# Tuning a nanobody against a NifU domain protein

The target was the NIF system FeS cluster assembly NifU C-terminal domain-containing protein from Candidatus Azambacteria.

Target sequence: MTKDSKAKIRKVLNAIRPALALHAGDVELVDFEKKSGVVTLRLKGGCMACPFSPMTGKEIEKILKREAAEVKKVKIIN

Starting nanobody, numbered sequentially rather than by an antibody scheme: QVQLQESGGGLVQPGGSLRLSCAASGTESLSYILGWYRQAPGKERELVASINDDGGAAYAESVEGRFTISRDNVKNTLYLQMNSLKPEDTAMYYCRDFIKNSWGQGTQVTVSS

Here is the predicted structure of the unmutated complex.
């Protein structure tokens, strides 16, 4: 269950990485807490500094919640 | 399953313009993040532009300022406006739905004197 959820989360993140890379950005899965459904991500590079990034934390949360039902919230850390 | 169809390619002179379209067929909407790729002969397929569902866009350095990606969520269609075209823009252009990992069959853009 937990392994399946993390694998699904990683698959979604990998699918969007090319779009993040257009601004020299990336994303790292830091943690997933299955009881609360909280995913912790670290946004890197251009995603942190670019005011026009197409992949904000809110956009990534929207995608993850739709693609992985166990995800309830996304938390962004530096 | 979403099937994607590109159109709008063709032969154009340097400095010219083309507008590419990508339409989804079937019962599903385009996903939250879409992009245009291109592949020139002998080269790897490269991402040239991406767009999220609220219109935030990003571009490869080689096309920034010349290309504009847009989407119409009502028509379920993705667009790429290409201005100031150069011979190095010659390639097969593909749309991609990143979440569904869906690709179109491509539309050829040829920029030649």
């Amino acid at each position: 269950m937990t392994k399946d959820s993390k694998a699904k989360i990683r698959k979604v993140l990998n699918a969007i990485r090319p779009a993040l890379a257009l601004h020299a950005g990336d994303v790292e899965l830091v943690d997933f807490e299955k009881k609360s459904g909280v995913v912790t991500l670290r946004l890197k590079g251009g995603c942190m500094a670019c005011p026009f990034s197409p992949m904000t934390g809110k956009e990534i949360e929207k995608i993850l919640k739709r693609e992985a039902a166990e995800v309830k919230k996304v938390k962004i850390i530096n | 399953q979403v099937q994607l169809q590109e159109s709008g390619g063709g032969l154009v002179q340097p400095g010219g313009s083309l507008r590419l379209s990508c339409a989804a067929s079937g019962t599903e909407s385009l996903s939250y993040i879409l992009g245009w790729y291109r592949q020139a002969p002998g080269k790897e397929r490269e991402l040239v532009a991406s767009i999220n569902d609220d219109g935030g866009a990003a571009y490869a350095e080689s096309v920034e300022g010349r290309f504009t990606i847009s989407r119409d969520n009502v028509k379920n269609t993705l667009y790429l406006q290409m201005n100031s075209l150069k011979p190095e823009d010659t390639a097969m252009y593909y749309c991609r739905d990143f979440i569904k990992n869906s690709w179109g069959q491509g539309t050829q853009v040829t920029v030649s004197s």

All the structures here, and every gain, loss or neutral result, were computed rather than measured.

Trial 1. The mutations Y59Q and I99L made no appreciable difference to predicted complex formation. In the binder's CDR3 loop, Leu99 rested against target Ile63 as isoleucine had, one hydrophobic side chain standing in for another. In CDR2, Tyr59 had only grazed target Leu22, and glutamine stayed similarly peripheral. A new salt bridge from binder Asp54 to target Lys62 brought no net benefit, and the starting design remained the current lead.

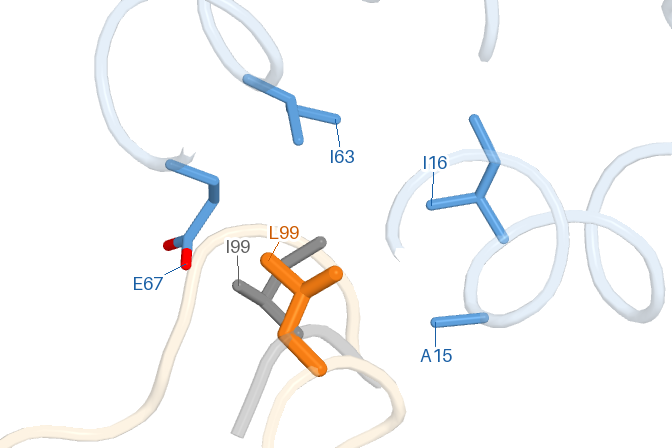
I99L, with the old side chain in gray, the new one in orange, and target Ala15, Ile16, Ile63 and Glu67 in blue. Only one of the repeated predictions is pictured each time, with dashes for its possible hydrogen bonds; the description keeps to bonds found in a majority of the models.

Trial 2. The predicted effect of S50M and D54S on binding, judged against the current lead, was an improvement. Both sat in CDR2. Ser50 had touched target Ala19, and the longer methionine reached Pro18 too. Binder Asp54 had been close to the like-charged target Glu59, whereas serine hydrogen-bonded to Glu59 and Lys62. Extra packing and relief of repulsion were both plausible causes, and the pose also shifted. Both mutations were carried forward.

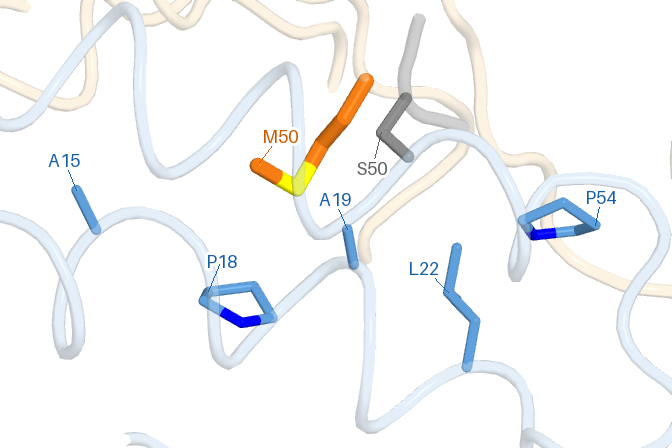
S50M beside target Ala15, Pro18, Ala19, Leu22 and Pro54.

Trial 3. With Y32N, the binder's predicted affinity fell. Tyr32, in CDR1, had lain across target Ile63, Arg66 and Glu67 on one helix. Asparagine kept the first two and hydrogen-bonded to Arg66, while binder Ile99 picked up Glu67. That new bond perhaps failed to repay the lost ring packing, though the contacts gave no firm explanation. The mutation was dropped.

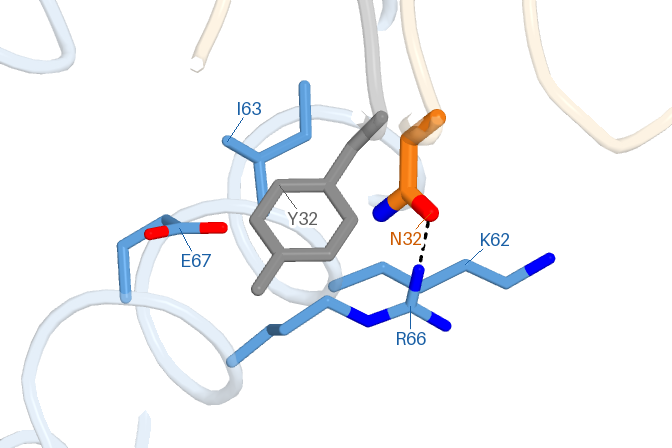
Y32N with target Lys62, Ile63, Arg66 and Glu67.

Trial 4. For I33K with A57L, the predicted outcome was a large loss of affinity. The variant could not be placed reliably on the target, so its contacts were unknown. Previously, CDR1's Ile33 had nestled among target Ala15, Ile16 and Ile63, while CDR2's Ala57 just brushed target Phe52. Putting a charged lysine into that hydrophobic patch seemed the likelier problem, but neither mutation was tested alone. Both were discarded.

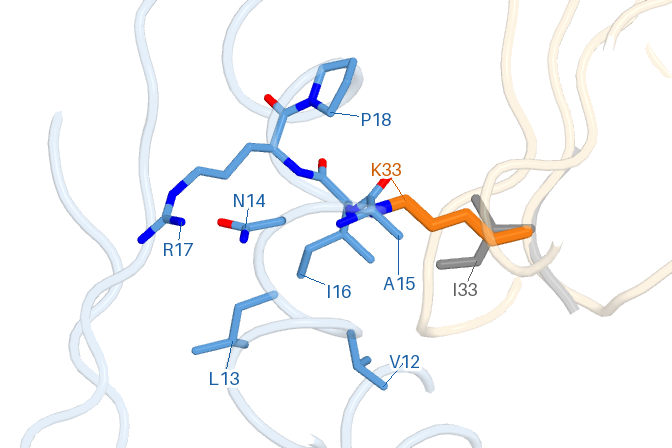
I33K laid onto the earlier design's pose, beside target Val12 through Pro18.

Trial 5. The variant with Y32M and A57T was predicted to bind about as well as the current lead. Binder Met32 kept the tyrosine's contacts with target Ile63 and Arg66 and traded Glu67 for Lys62, suggesting that a flexible nonpolar chain could replace the ring. Binder Thr57, like alanine, hardly met target Phe52. Neither mutation was kept.

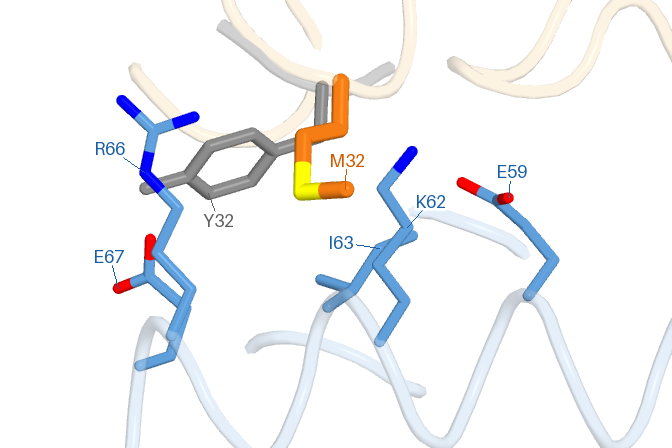
Y32M near target Glu59, Lys62, Ile63, Arg66 and Glu67.

Trial 6. In terms of predicted binding, D53G was neither a gain nor a loss. Asp53, in CDR2, had formed salt bridges with target Lys62 and Arg66, while glycine made no lasting contact. Binder Tyr32 gained a hydrogen bond to target Glu59 as binder Asn52 lost its packing there. Salt bridges often contribute little when water competes for the charges, which may have applied here. The current lead kept its aspartate.

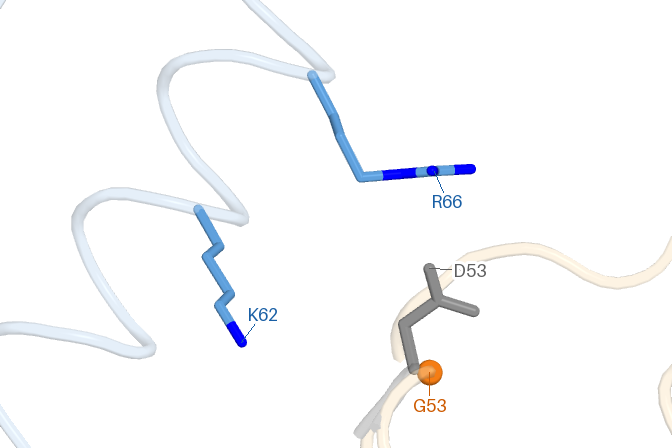
D53G with target Lys62 and Arg66.

Trial 7. D53L had little consequence for predicted complex formation. Leucine gave up the same salt bridges to target Lys62 and Arg66 and found nothing steady to rest on. With both a tiny and a bulky replacement tolerated, the charge at binder position 53 looked dispensable. The mutation was not adopted.

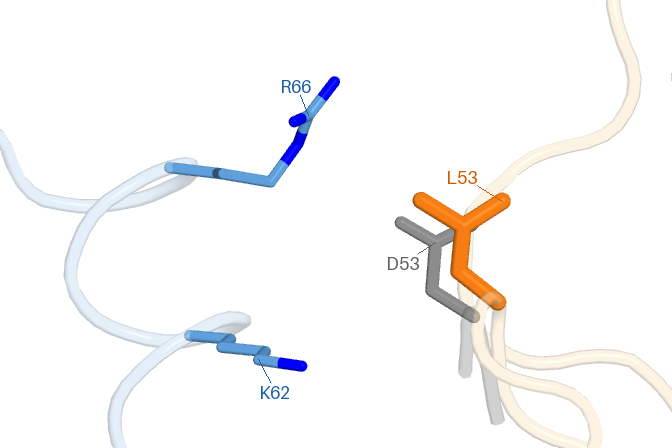
D53L with target Lys62 and Arg66.

Trial 8. The modelled effect of Y32G and I99R on binding was a large reduction. No dependable pose emerged. Binder Tyr32 had covered target Ile63, Arg66 and Glu67, and binder Ile99 had lightly touched target Lys11, Ala15 and Glu67. Glycine removed a side chain and may have loosened CDR1, while arginine may have fitted poorly near target Lys11. Their effects could not be separated, and both were dropped.

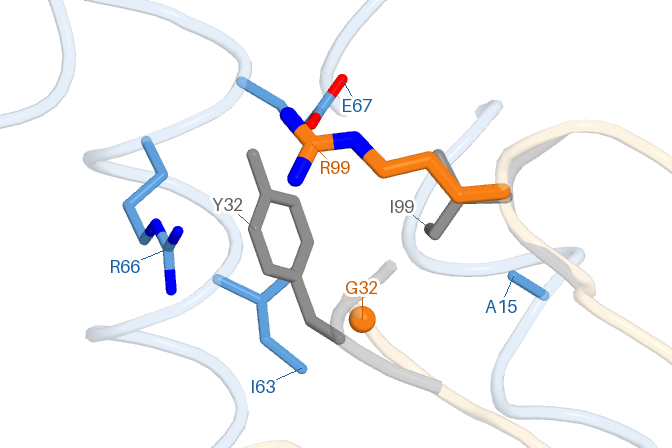
I99R and Y32G laid onto the earlier design's pose, with target Ala15, Ile63, Arg66 and Glu67.

Trial 9. With Y32W and D53R, predicted affinity stayed about where it was. Binder Trp32 behaved like the earlier methionine, holding target Ile63 and Arg66 and exchanging Glu67 for Lys62. Binder Arg53 lost the aspartate's salt bridges and had no stable partner. Even a charge reversal was tolerated, perhaps because the flexible arginine could avoid the target's positive residues. The current lead was unchanged.

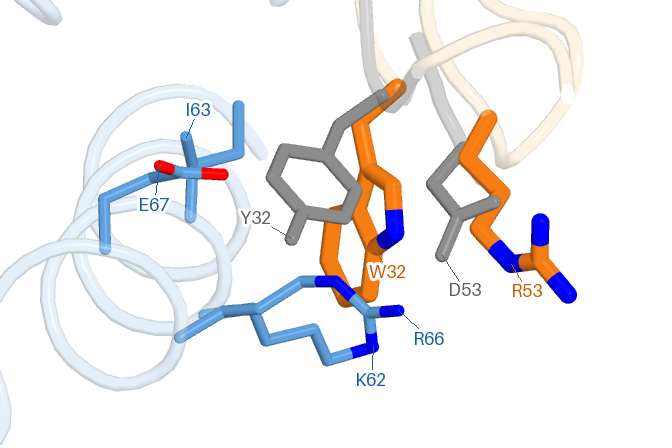
Y32W and D53R beside target Lys62, Ile63, Arg66 and Glu67.

Trial 10. For F98Q, the predicted outcome was a gain of affinity. Phe98, in CDR3, had leaned on target Ala15 and Pro18. Glutamine gave up Pro18 but stayed against Ala15 and hydrogen-bonded to its backbone. Binder Ile99 also reached target Val12, although binder Asn52 lost packing on target Glu59. This spot on the helix apparently suited a side chain able to pair with a polar backbone group. F98Q joined the current lead.

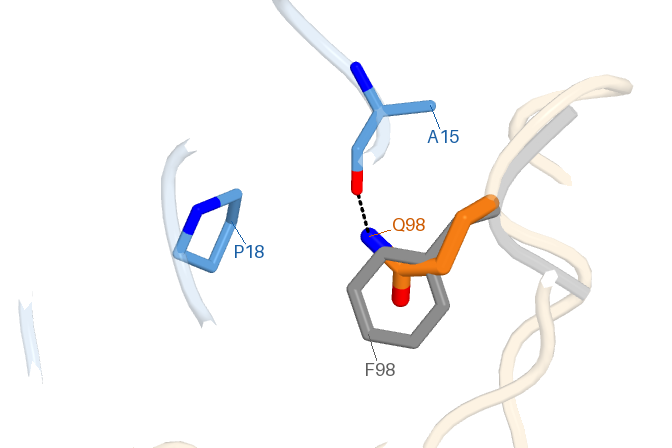
F98Q beside target Ala15 and Pro18.

Trial 11. The variant with D53Q and A58M was predicted to bind better. Ala58, in CDR2, had scarcely reached the target, but methionine settled among target Ala19, Leu22, His23, Cys47, Cys50, Pro51 and Phe52. Binder Gln53 replaced the salt bridges with a hydrogen bond from its backbone to target Glu59. Binder Ile33 and Met50 also gained contact with target Phe52. Filling a largely hydrophobic hollow was an appealing explanation, though A58M was not tested alone. Both mutations were kept.

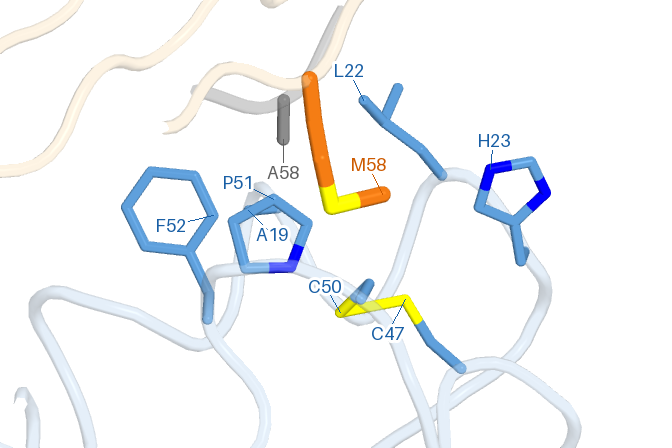
A58M among target Ala19, Leu22, His23, Cys47, Cys50, Pro51 and Phe52.

Trial 12. In terms of predicted binding, N52T was a step backward from the current lead. Asn52, in CDR2, had hydrogen-bonded to the backbone of target Pro51 and packed against Phe52 and Glu59. Threonine instead touched target Met55 and hydrogen-bonded to Glu59, while binder Ile33 and Met50 both lost target Phe52. In this design, asparagine may have been organizing the contacts around that ring, and it was retained.

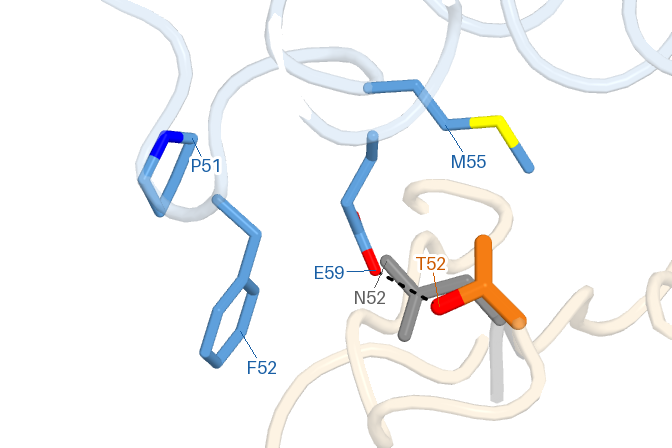
N52T with target Pro51, Phe52, Met55 and Glu59.

Trial 13. The consequence of M50S for predicted complex formation was a large loss. Binder Met50 had spanned target Pro18, Ala19 and Phe52, whereas serine only skimmed Ala19. Binder Ile33 moved from target Phe52 to Ile16, and binder Asn52 lost its hold on target Pro51 and Phe52. This particular arrangement seemed to depend on methionine's bulk, so the loss spread beyond one position. The reversion was rejected.

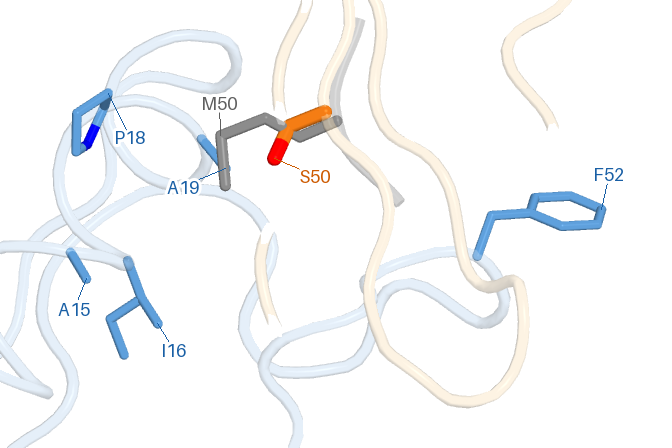
M50S near target Ala15, Ile16, Pro18, Ala19 and Phe52.

Trial 14. Judged against the current lead, the computed effect of Q53R and G56V on binding was a steep reduction. Binder Arg53 lost the backbone hydrogen bond to target Glu59 and sat near the positive Arg66. Also in CDR2, Gly56 had brushed target Pro51 and Phe52, while valine only grazed Glu59. Other binder contacts with target Pro51 and Phe52 disappeared too. Charge repulsion or a loop distorted by the branched valine could have been responsible. Neither mutation was kept.

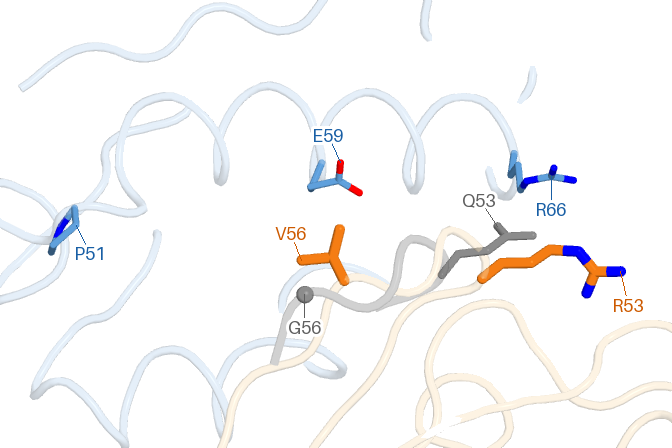
G56V and Q53R with target Pro51, Glu59 and Arg66.

Trial 15. With I33G and Y59D, predicted affinity fell sharply. The variant had no trustworthy bound structure. Binder Ile33 had packed against target Phe52 and Ile63, while binder Tyr59 had been only marginally in touch with target Leu22. As in trial 4, suspicion fell on the loss of the hydrophobic isoleucine, but again a second mutation prevented a clean verdict. Both were discarded.

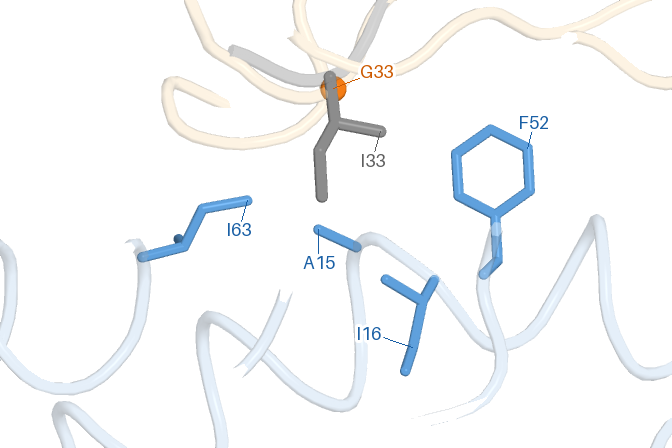
I33G laid onto the earlier design's pose, with target Ala15, Ile16, Phe52 and Ile63.

Trial 16. The Q53R variant was predicted to bind about as well as the current lead. Arginine made no persistent contact, and the backbone hydrogen bonds from binder positions 53 and 54 to target Glu59 vanished at little apparent cost. So did binder Asn52's bond to target Pro51. This pointed to G56V, alone or combined with arginine, as the cause of the loss in trial 14. Gln53 stayed.

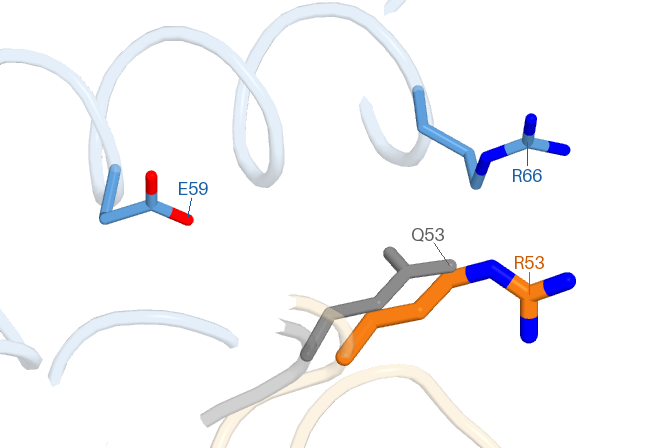
Q53R beside target Glu59 and Arg66.

Trial 17. In terms of predicted binding, Y32S, M50S and N52T together were an improvement over the current lead. Binder Tyr32 had engaged target Ile63 and Arg66. Serine kept Ile63 and hydrogen-bonded to Glu67 through both its backbone and its side chain. Binder Thr52 left target Pro51 and Phe52, hydrogen-bonding to Glu59 and packing against Ile63, while binder Ser50 again barely reached target Ala19. Binder Ile33 shifted onto target Ala15 and Ile16, and binder Gln53 onto target Arg66. M50S and N52T had each hurt alone, so the trio probably supported a different fit that no longer relied on target Phe52. All three were carried forward.

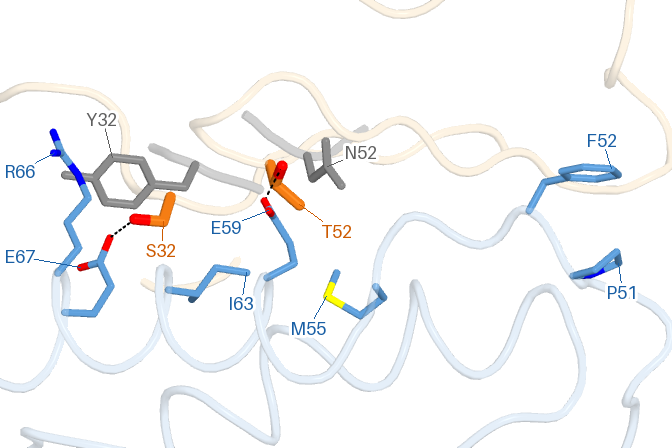
Y32S and N52T with target Pro51, Phe52, Glu59, Ile63, Arg66 and Glu67.

Trial 18. G56L, Y59K and R96K left predicted complex formation about the same. Binder Gly56 had just touched target Pro54, and leucine packed against both Pro54 and Glu59. Binder position 59 stayed at the fringe, and CDR3's position 96 lost its faint contact with target Pro18. Binder Gln98 also lost its hydrogen bond to target Ala15, possibly offsetting the added packing. The mutations were not kept, but glycine was evidently not essential at position 56 in this design.

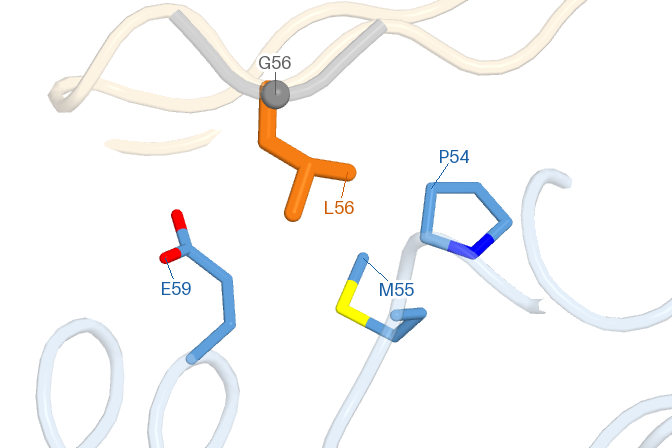
G56L near target Pro54, Met55 and Glu59.

Trial 19. The predicted effect of S32N and I99V on binding was a large reduction. Binder Asn32 still touched target Ile63 but lost serine's hydrogen bonds to Glu67. The shorter Val99 of the binder kept target Glu67 but no longer reached Ala15, and binder Gln53 came away from target Arg66. Lost hydrogen bonding, thinner packing or both could have explained the drop. Both mutations were rejected.

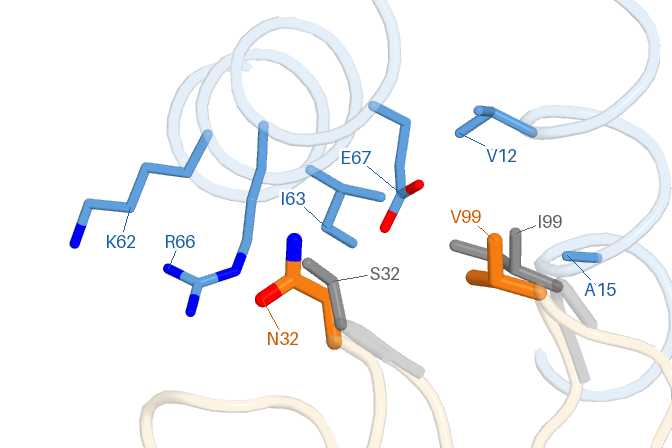
S32N and I99V with target Val12, Ala15, Lys62, Ile63, Arg66 and Glu67.

The best design overall came from trial 17. It had a confidently modelled interface and was predicted to bind far better than the starting nanobody. It carried Y32S, N52T, D53Q, D54S, A58M and F98Q, with position 50 back at its original serine.

Final sequence: QVQLQESGGGLVQPGGSLRLSCAASGTESLSSILGWYRQAPGKERELVASITQSGGAMYAESVEGRFTISRDNVKNTLYLQMNSLKPEDTAMYYCRDQIKNSWGQGTQVTVSS

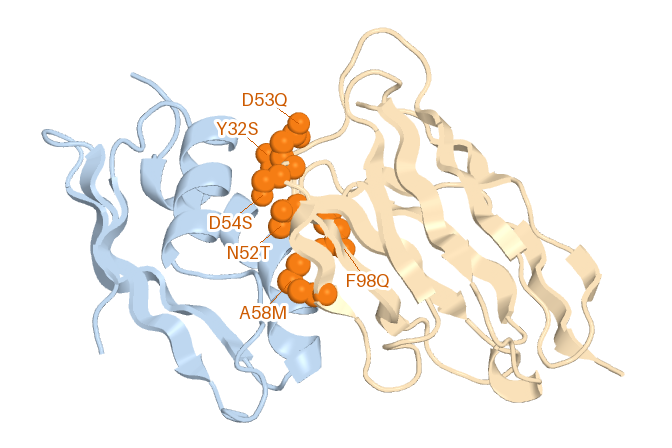
The whole final complex, with the target in pale blue, the binder in pale orange and side chains that differ from the start as orange spheres.

What did this target want from a binder? Along the helix bearing target Ala15, Ile16, Pro18, Ala19 and Leu22, the predictions favored hydrophobic cover, supplied by binder Ile33, Met58, Ile99 and the framework residue Leu47. Met58 was long enough to reach the target's loop residues Pro54 and Met55 as well. The exception was binder position 98, where a glutamine bonding to the backbone of target Ala15 beat phenylalanine.

On the other helix, the predictions favored small, neutral hydrogen-bonding side chains around target Ile63. Binder Ser32 paired with target Glu67, and binder Thr52 and Ser54 with target Glu59. Binder positions 32, 50 and 52 were best treated as a set: Met50 and Asn52 were preferred alongside Tyr32, yet Ser32, Ser50 and Thr52 together did better still. Binder position 53 accepted very different side chains, and its salt bridges were expendable.

The predictions argued against asparagine at binder position 32 and against shortening Met50 on its own. More tentatively, because these changes came paired with others, they disfavored lysine or glycine at binder position 33, glycine at 32, valine at 56, arginine or valine at 99, and a negative charge at 54 beside target Glu59.